The binder covered a helical surface on a bacterial nucleotidyltransferase. At its centre lay the target's hydrophobic Phe26 and Leu30 and the charged Arg23. Glu12, Ile15 and Thr16 formed one end, and Lys33, Arg37 and Gln106 the other. The binder, an 85-residue miniprotein, laid two helices along this surface.

Target sequence: MAALGRALALPEDDITRDASIQRFEFSMELAWKVSKRWLGTDTSAPKQVIREMGQAGLISDVVLWLEAIDQRNLSSHTYNEDLAREVYAFASGFLPELQSLLDRVQQP

Starting binder: SDDDDDDLDELIAELEELMRQMERQIEKLEKRIKALEEAAEDEEDGEKKARLKRIVAFLIDNIADLRSDIKLAKYIIRIVEERRQ

The two are predicted to dock like this:
């Protein structure tokens, strides 16, 4: 019962979580570089860039994007399993927002 | 104008480095898939075997997503290169 449930979860949680977090990190970096170029901003402060993206209409949920920056920072500095699961859950739900931004930067 | 060209060159270089990092991740995942497929083939427990195959399927999808991100980076580089013309 409980042992079977834990056995089914362990390898999938560790390996798939790592791959998802890594892809999230790459996708955030791609979005960041593209958005700075689109905005023409010289600021390097990530949260300020996010606010400017909202002002320019590139994103609609500024608060969610600010959380994405915090989650990206957490993924680089912790091996705590509860935090890793939090980042994984966030990353999985955030990918549509990343795709929406990337679609918009291809338009005038 | 010269400042604009330097900024575009910097963006291209950064996107090329990001693409190299994504390619290295794909190579890492392909090696992991091969090892997992071999483990699944040797596994006698049906539930453990099924879990290994689900992980493989997930990693294959993850690689496809990374390749899509690489295609987007290449497209942006092409657009930036064309504007320099």
């Amino acid at each position: 019962m409980a042992a079977l449930g834990r056995a089914l979860a362990l390898p999938e949680d560790d390996i798939t979580r790592d791959a998802s977090i890594q892809r999230f990190e790459f996708s955030m970096e791609l979005a960041w570089k593209v958005s700075k170029r689109w905005l023409g901003t010289d600021t390097s402060a990530p949260k300020q860039v996010i606010r400017e993206m909202g002002q320019a209409g590139l994103i609609s949920d500024v608060v969610l994007w600010l959380e994405a920056i915090d989650q990206r920072n957490l993924s680089s500095h912790t091996y705590n399993e509860d935090l890793a699961r939090e980042v994984y859950a966030f990353a999985s739900g955030f990918l549509p927002e990343l795709q929406s931004l990337l679609d918009r930067v291809q338009q005038p | 104008s010269d400042d604009d060209d330097d900024d575009l060159d910097e963006l291209i270089a950064e996107l090329e480095e990001l693409m190299r990092q994504m390619e290295r991740q794909i190579e890492k995942l392909e090696k992991r898939i091969k090892a997992l497929e071999e483990a699944a083939e040797d596994e006698e427990d049906g539930e453990k075997k099924a879990r290994l195959k689900r992980i493989v399927a997930f990693l294959i999808d993850n690689i496809a997503d990374l390749r899509s991100d690489i295609k987007l980076a290449k497209y942006i580089i092409r657009i930036v290169e064309e504007r320099r013309q």

All structures and all gains or losses in binding were computed, and none was checked by experiment. Each round made substitutions in the current lead, the best binder so far, and was compared with it.

## Round 1: positions 18 and 55

With leucine 18 changed to phenylalanine and isoleucine 55 to leucine, the design ranked far lower and was dropped. Leu18, on the first helix, had rested against the target's Phe26, Glu29 and Leu30, and Ile55, on the second, against its Glu12 and Ile15. The variant could not be placed reliably, so the cause remained unclear.

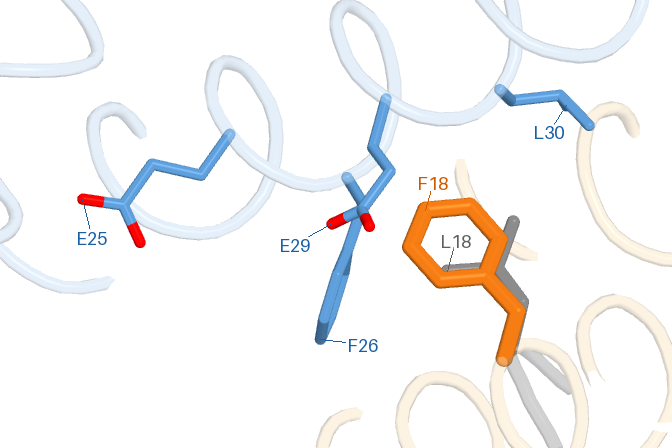
Leucine 18 to phenylalanine near the target's Phe26, Glu29 and Leu30, with the old side chain gray, the new one orange and target residues blue. Dashes in these pictures mark polar contacts in a single prediction; only those that persist from model to model count as bonds in the text.

## Round 2: positions 14 and 51

Glutamate 14 to aspartate and arginine 51 to tyrosine left predicted affinity about level, and the lead stood. The shorter acid still formed a salt bridge with the target's Lys33. Tyr51 leaned on the target's Glu12, which the arginine had only grazed.

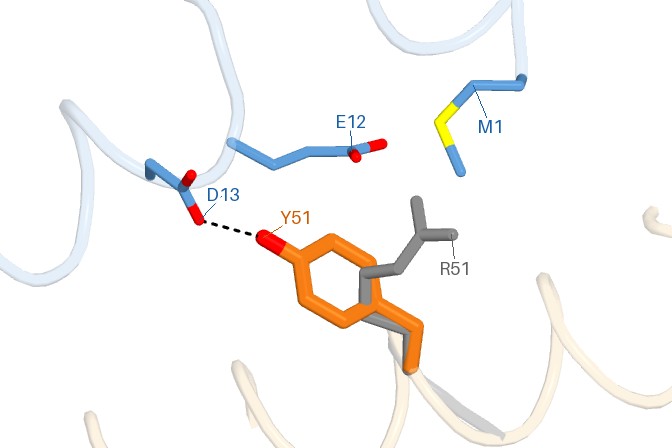
Arginine 51 to tyrosine near the target's Glu12 and Asp13, with the old binder laid onto the new pose.

## Round 3: positions 7 and 8

The modelled interface improved with aspartate 7 to alanine and leucine 8 to glycine, and this design became the current lead. Near the start of the first helix, Ala7 now brushed the target's Arg37, while Gly8 touched it as lightly as the leucine had. Such faint contacts did not explain the gain.

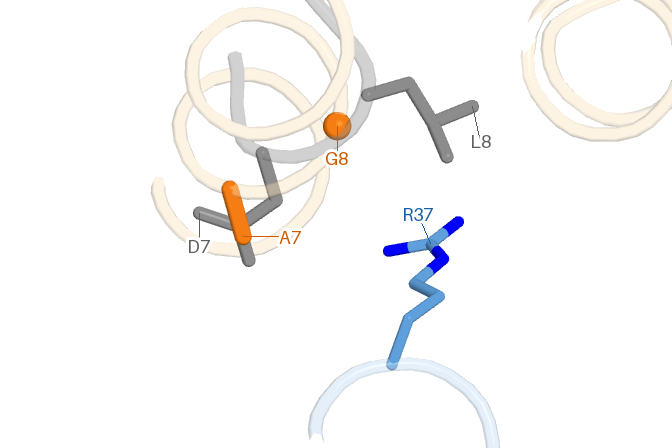
Aspartate 7 to alanine and leucine 8 to glycine beside the target's Arg37.

## Round 4: positions 22 and 32

Methionine 22 to phenylalanine and arginine 32 to glutamate decreased predicted affinity and were discarded. Phe22 kept the contact with the target's Phe26 and also reached its Leu30, but the binder's Leu18 lost Phe26 and gained the target's Lys33. The rigid ring may have displaced its neighbour. Position 32 only skimmed the target's Ile15 with either charge.

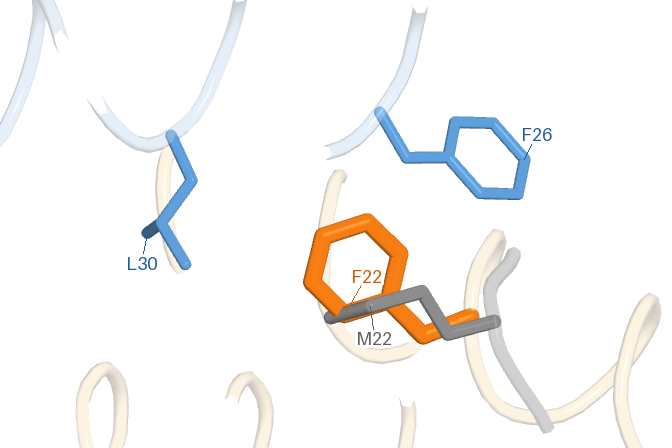
Methionine 22 to phenylalanine beside the target's Phe26 and Leu30.

## Round 5: positions 61 and 75

After aspartate 61 to glycine and tyrosine 75 to asparagine, the design ranked about the same and was not adopted. On the second helix, Asp61 had touched the target's Ala3 and paired with its Arg6, whereas Gly61 made a backbone hydrogen bond to that arginine. Asn75 lost the tyrosine's contact with the target's Gln106. Neither original side chain appeared essential.

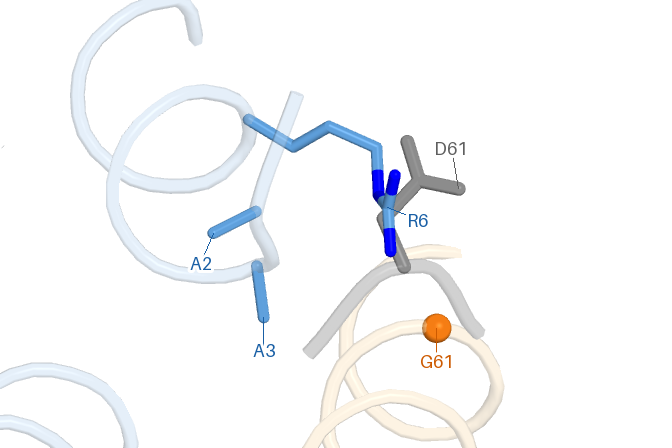
Aspartate 61 to glycine near the target's Ala3 and Arg6.

## Round 6: positions 55 and 62

Isoleucine 55 to histidine and asparagine 62 to leucine gave a design expected to be a much weaker binder, and the lead held. Ile55 had lain against the target's Ile15 and Thr16, and Asn62 had hydrogen-bonded to the backbone of its Ala19. A leucine side chain cannot make that bond, a plausible cost, but no dependable binding pose emerged.

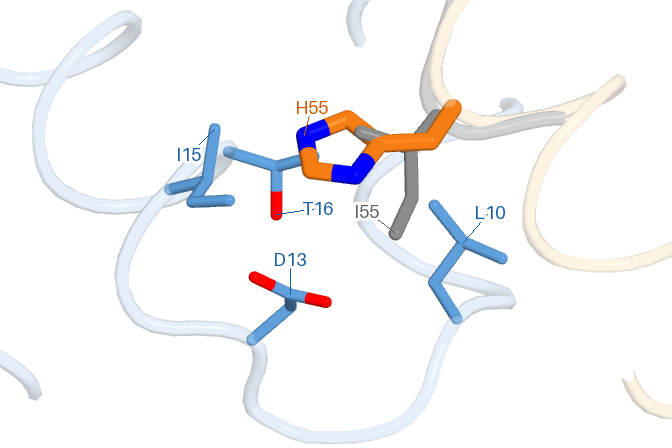
Isoleucine 55 to histidine near the target's Ile15 and Thr16, with the variant laid onto the earlier design's pose.

## Round 7: positions 21 and 22

The modelled interface deteriorated sharply with glutamine 21 to phenylalanine and methionine 22 to valine, so neither was kept. Both positions still met the target's Phe26, but the binder's Leu18 lost that ring and its Gln25 lost the target's Gln22. The long, flexible originals probably fitted around Phe26 better than a ring and a short branch.

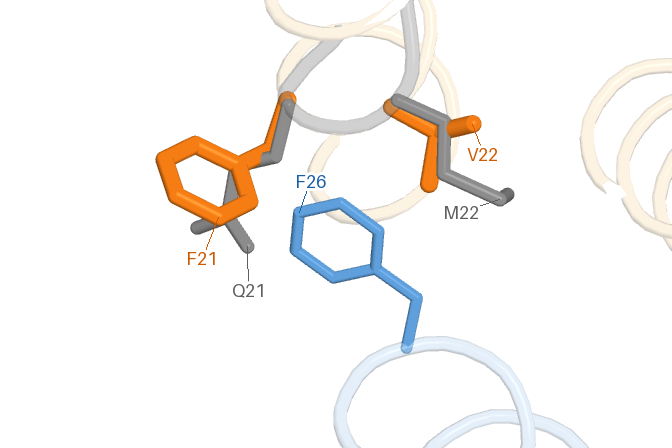
Glutamine 21 to phenylalanine and methionine 22 to valine around the target's Phe26.

## Round 8: positions 18 and 61

Leucine 18 to phenylalanine, now with aspartate 61 to glutamate, was inferior by the score and set aside. Phe18 reached the same target residues as leucine, namely Phe26, Glu29 and Leu30, while Glu61 lost hold of the target's Ala3 and Arg6. Both designs containing Phe18 had ranked lower, hinting that leucine fitted better, although this substitution was never tested alone.

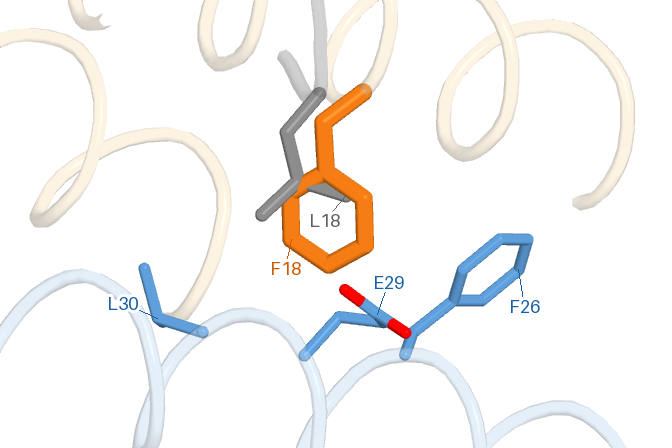
Leucine 18 to phenylalanine against the target's Phe26, Glu29 and Leu30.

## Round 9: positions 15 and 61

Predicted affinity decreased with leucine 15 to arginine and aspartate 61 to glutamate, leaving the lead in place. This time Glu61 retained the aspartate's contacts. Arg15, however, left the target's Lys33, against which the leucine had packed, perhaps because like charges repel. The binder's Asn62 and Asp69 also lost their hydrogen bonds to the target's Ala19 and Ser27, respectively.

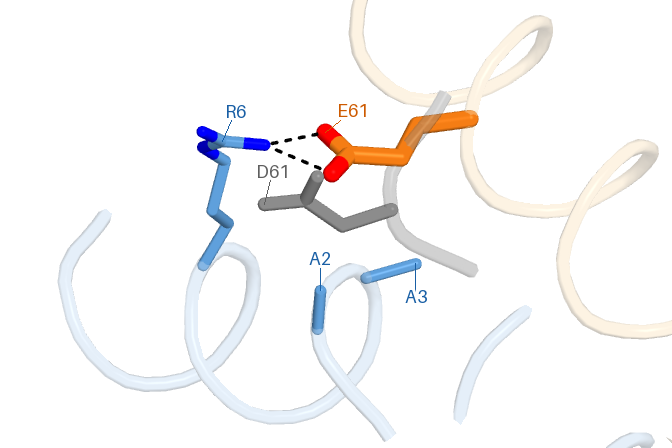
Aspartate 61 to glutamate near the target's Ala3 and Arg6.

## Round 10: positions 72 and 79

Leucine 72 to valine and isoleucine 79 to arginine ranked higher, giving a new current lead. Late in the second helix, the smaller Val72 kept the leucine's contacts with the target's Leu30, Leu102 and Gln106. Position 79 had no lasting target contact before or after, so the contacts left the improvement unexplained.

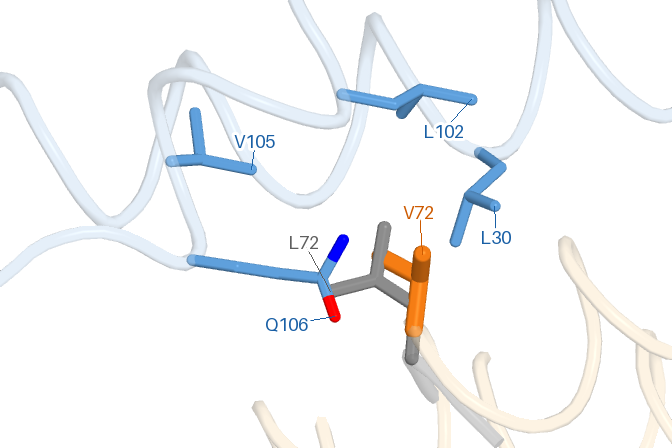
Leucine 72 to valine among the target's Leu30, Leu102 and Gln106.

## Round 11: positions 36 and 69

With leucine 36 to lysine and aspartate 69 to alanine, predicted affinity fell steeply, and the pair was rejected. Asp69 had formed a salt bridge with the target's Arg23, hydrogen-bonded to its Ser27 and packed against its Leu30. Alanine kept only a light touch on Leu30, and those losses may have contributed. Lys36, like the leucine, merely grazed the target's Ile15.

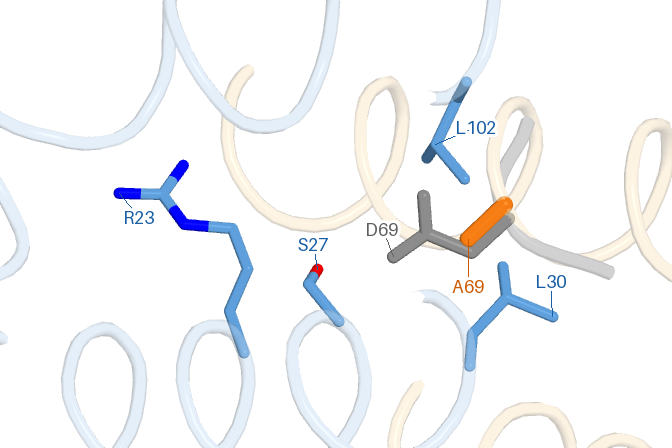
Aspartate 69 to alanine near the target's Arg23, Ser27 and Leu30.

## Round 12: positions 36 and 55

Leucine 36 to lysine, combined with isoleucine 55 to serine, ranked about level with the lead and did not replace it. Ser55 largely gave up the isoleucine's packing against the target's Glu12 and Thr16. Meanwhile Lys36 settled against the target's Ile15 and paired with its Asp13, and the binder's Arg54 paired with Glu12. New salt bridges may have offset lost packing.

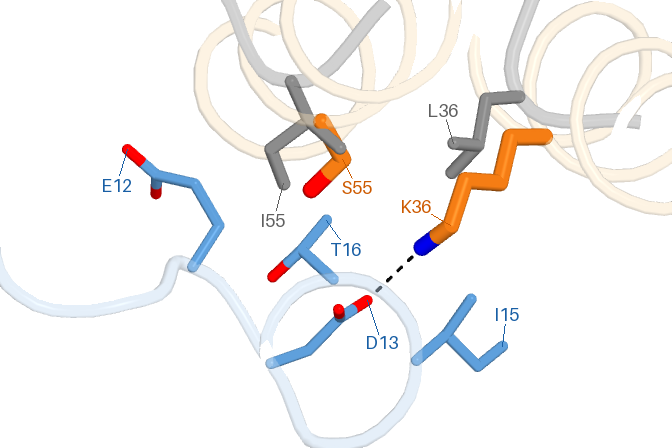
Isoleucine 55 to serine and leucine 36 to lysine near the target's Glu12, Asp13, Ile15 and Thr16.

## Round 13: positions 55 and 62

Isoleucine 55 to serine with asparagine 62 to glutamate was expected to be a weaker binder and was not retained. Ser55 kept the target's Glu12 but lost its Thr16. Glu62 gained a salt bridge to the target's Arg23 while surrendering the packing and backbone hydrogen bond at its Ala19, possibly a poor exchange.

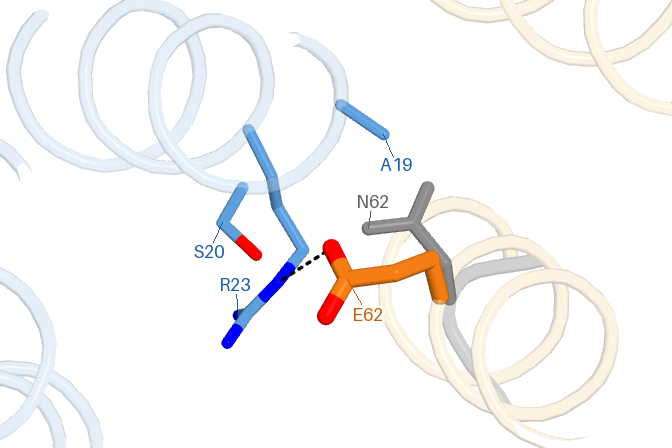
Asparagine 62 to glutamate near the target's Ala19 and Arg23.

## Round 14: positions 69 and 83

Aspartate 69 to alanine and arginine 83 to glutamate increased predicted affinity, and both entered the current lead. Ala69 again lost the bonds to the target's Arg23 and Ser27. Near the binder's end, however, Glu83 formed a salt bridge with the target's Arg37, where Arg83 had placed a like charge. The binder's Phe58 also gained contact with the target's Ser20, and Asn62 with Arg23. Given round 11, the charge reversal was the likelier benefit, though it was not isolated.

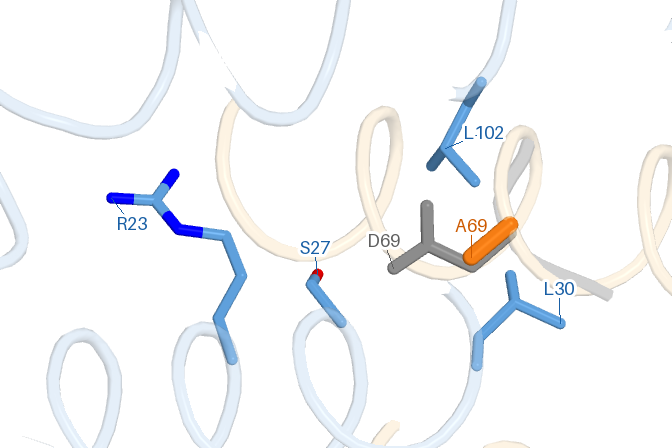
Aspartate 69 to alanine beside the target's Arg23, Ser27 and Leu30.

## Round 15: positions 55 and 62

Repeated on the new lead, isoleucine 55 to serine and asparagine 62 to glutamate ranked far lower and were dropped. Ser55 scarcely reached the target's Glu12 and Thr16, and Glu62 again traded the target's Ala19 for a salt bridge with its Arg23. Every design lacking Asn62 had ranked lower, suggesting that its backbone bond mattered, although position 55 had always changed too.

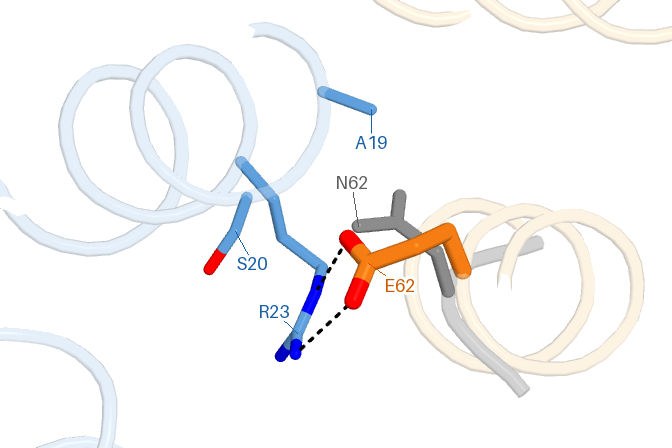
Asparagine 62 to glutamate beside the target's Ala19, Ser20 and Arg23.

## Round 16: positions 54 and 80

Arginine 54 to alanine and valine 80 to threonine made little difference to predicted affinity, and the lead remained. Position 54 had no stable target contact in either form. Thr80 replaced the valine's packing against the target's Arg37 with a hydrogen bond, apparently an even trade.

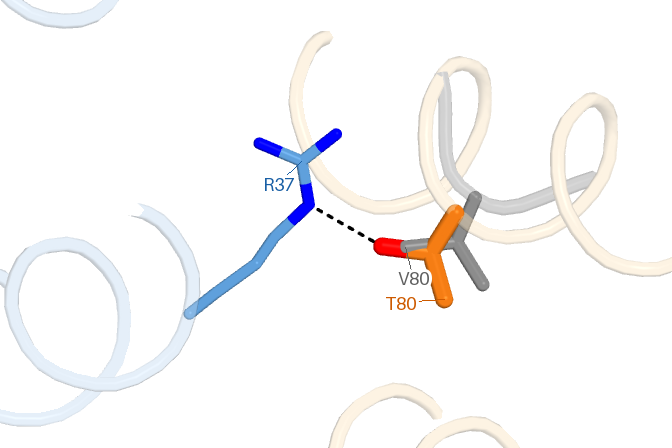
Valine 80 to threonine beside the target's Arg37.

## The final design and the target's preferences

The best design came from round 14 and ranked far above the start, with a confidently modelled interface. It carried Ala7, Gly8, Ala69, Val72, Arg79 and Glu83.

Final binder: SDDDDDAGDELIAELEELMRQMERQIEKLEKRIKALEEAAEDEEDGEKKARLKRIVAFLIDNIADLRSAIKVAKYIIRRVEEERQ

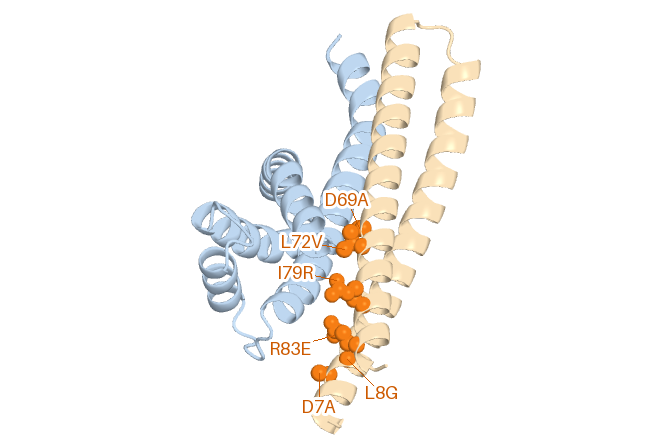
The final complex, with the target pale blue, the binder pale orange and side chains that differ from the start as orange spheres.

On the first helix, the predictions favored flexible side chains around the target's Phe26, supplied by Leu18, Gln21 and Met22, with Leu15 and an acid at position 14 against the target's Lys33. On the second, they favored Ile55 at the target's Glu12 and Thr16, a neutral hydrogen-bond donor at position 62 for the backbone of its Ala19, and a compact hydrophobic residue at position 72 between its Leu30 and Leu102. Complementary charges completed the modelled interface: the binder's Asp65 and Glu83 faced the target's Arg23 and Arg37, while its Lys28, Arg32 and Arg51 met the acidic Asp18, Glu12 and Asp13.

With the caution that substitutions always came in pairs, the predictions argued against aromatic rings at binder positions 18, 21 and 22, a positive charge at 15 or 83, and replacing Asn62, even to gain a salt bridge.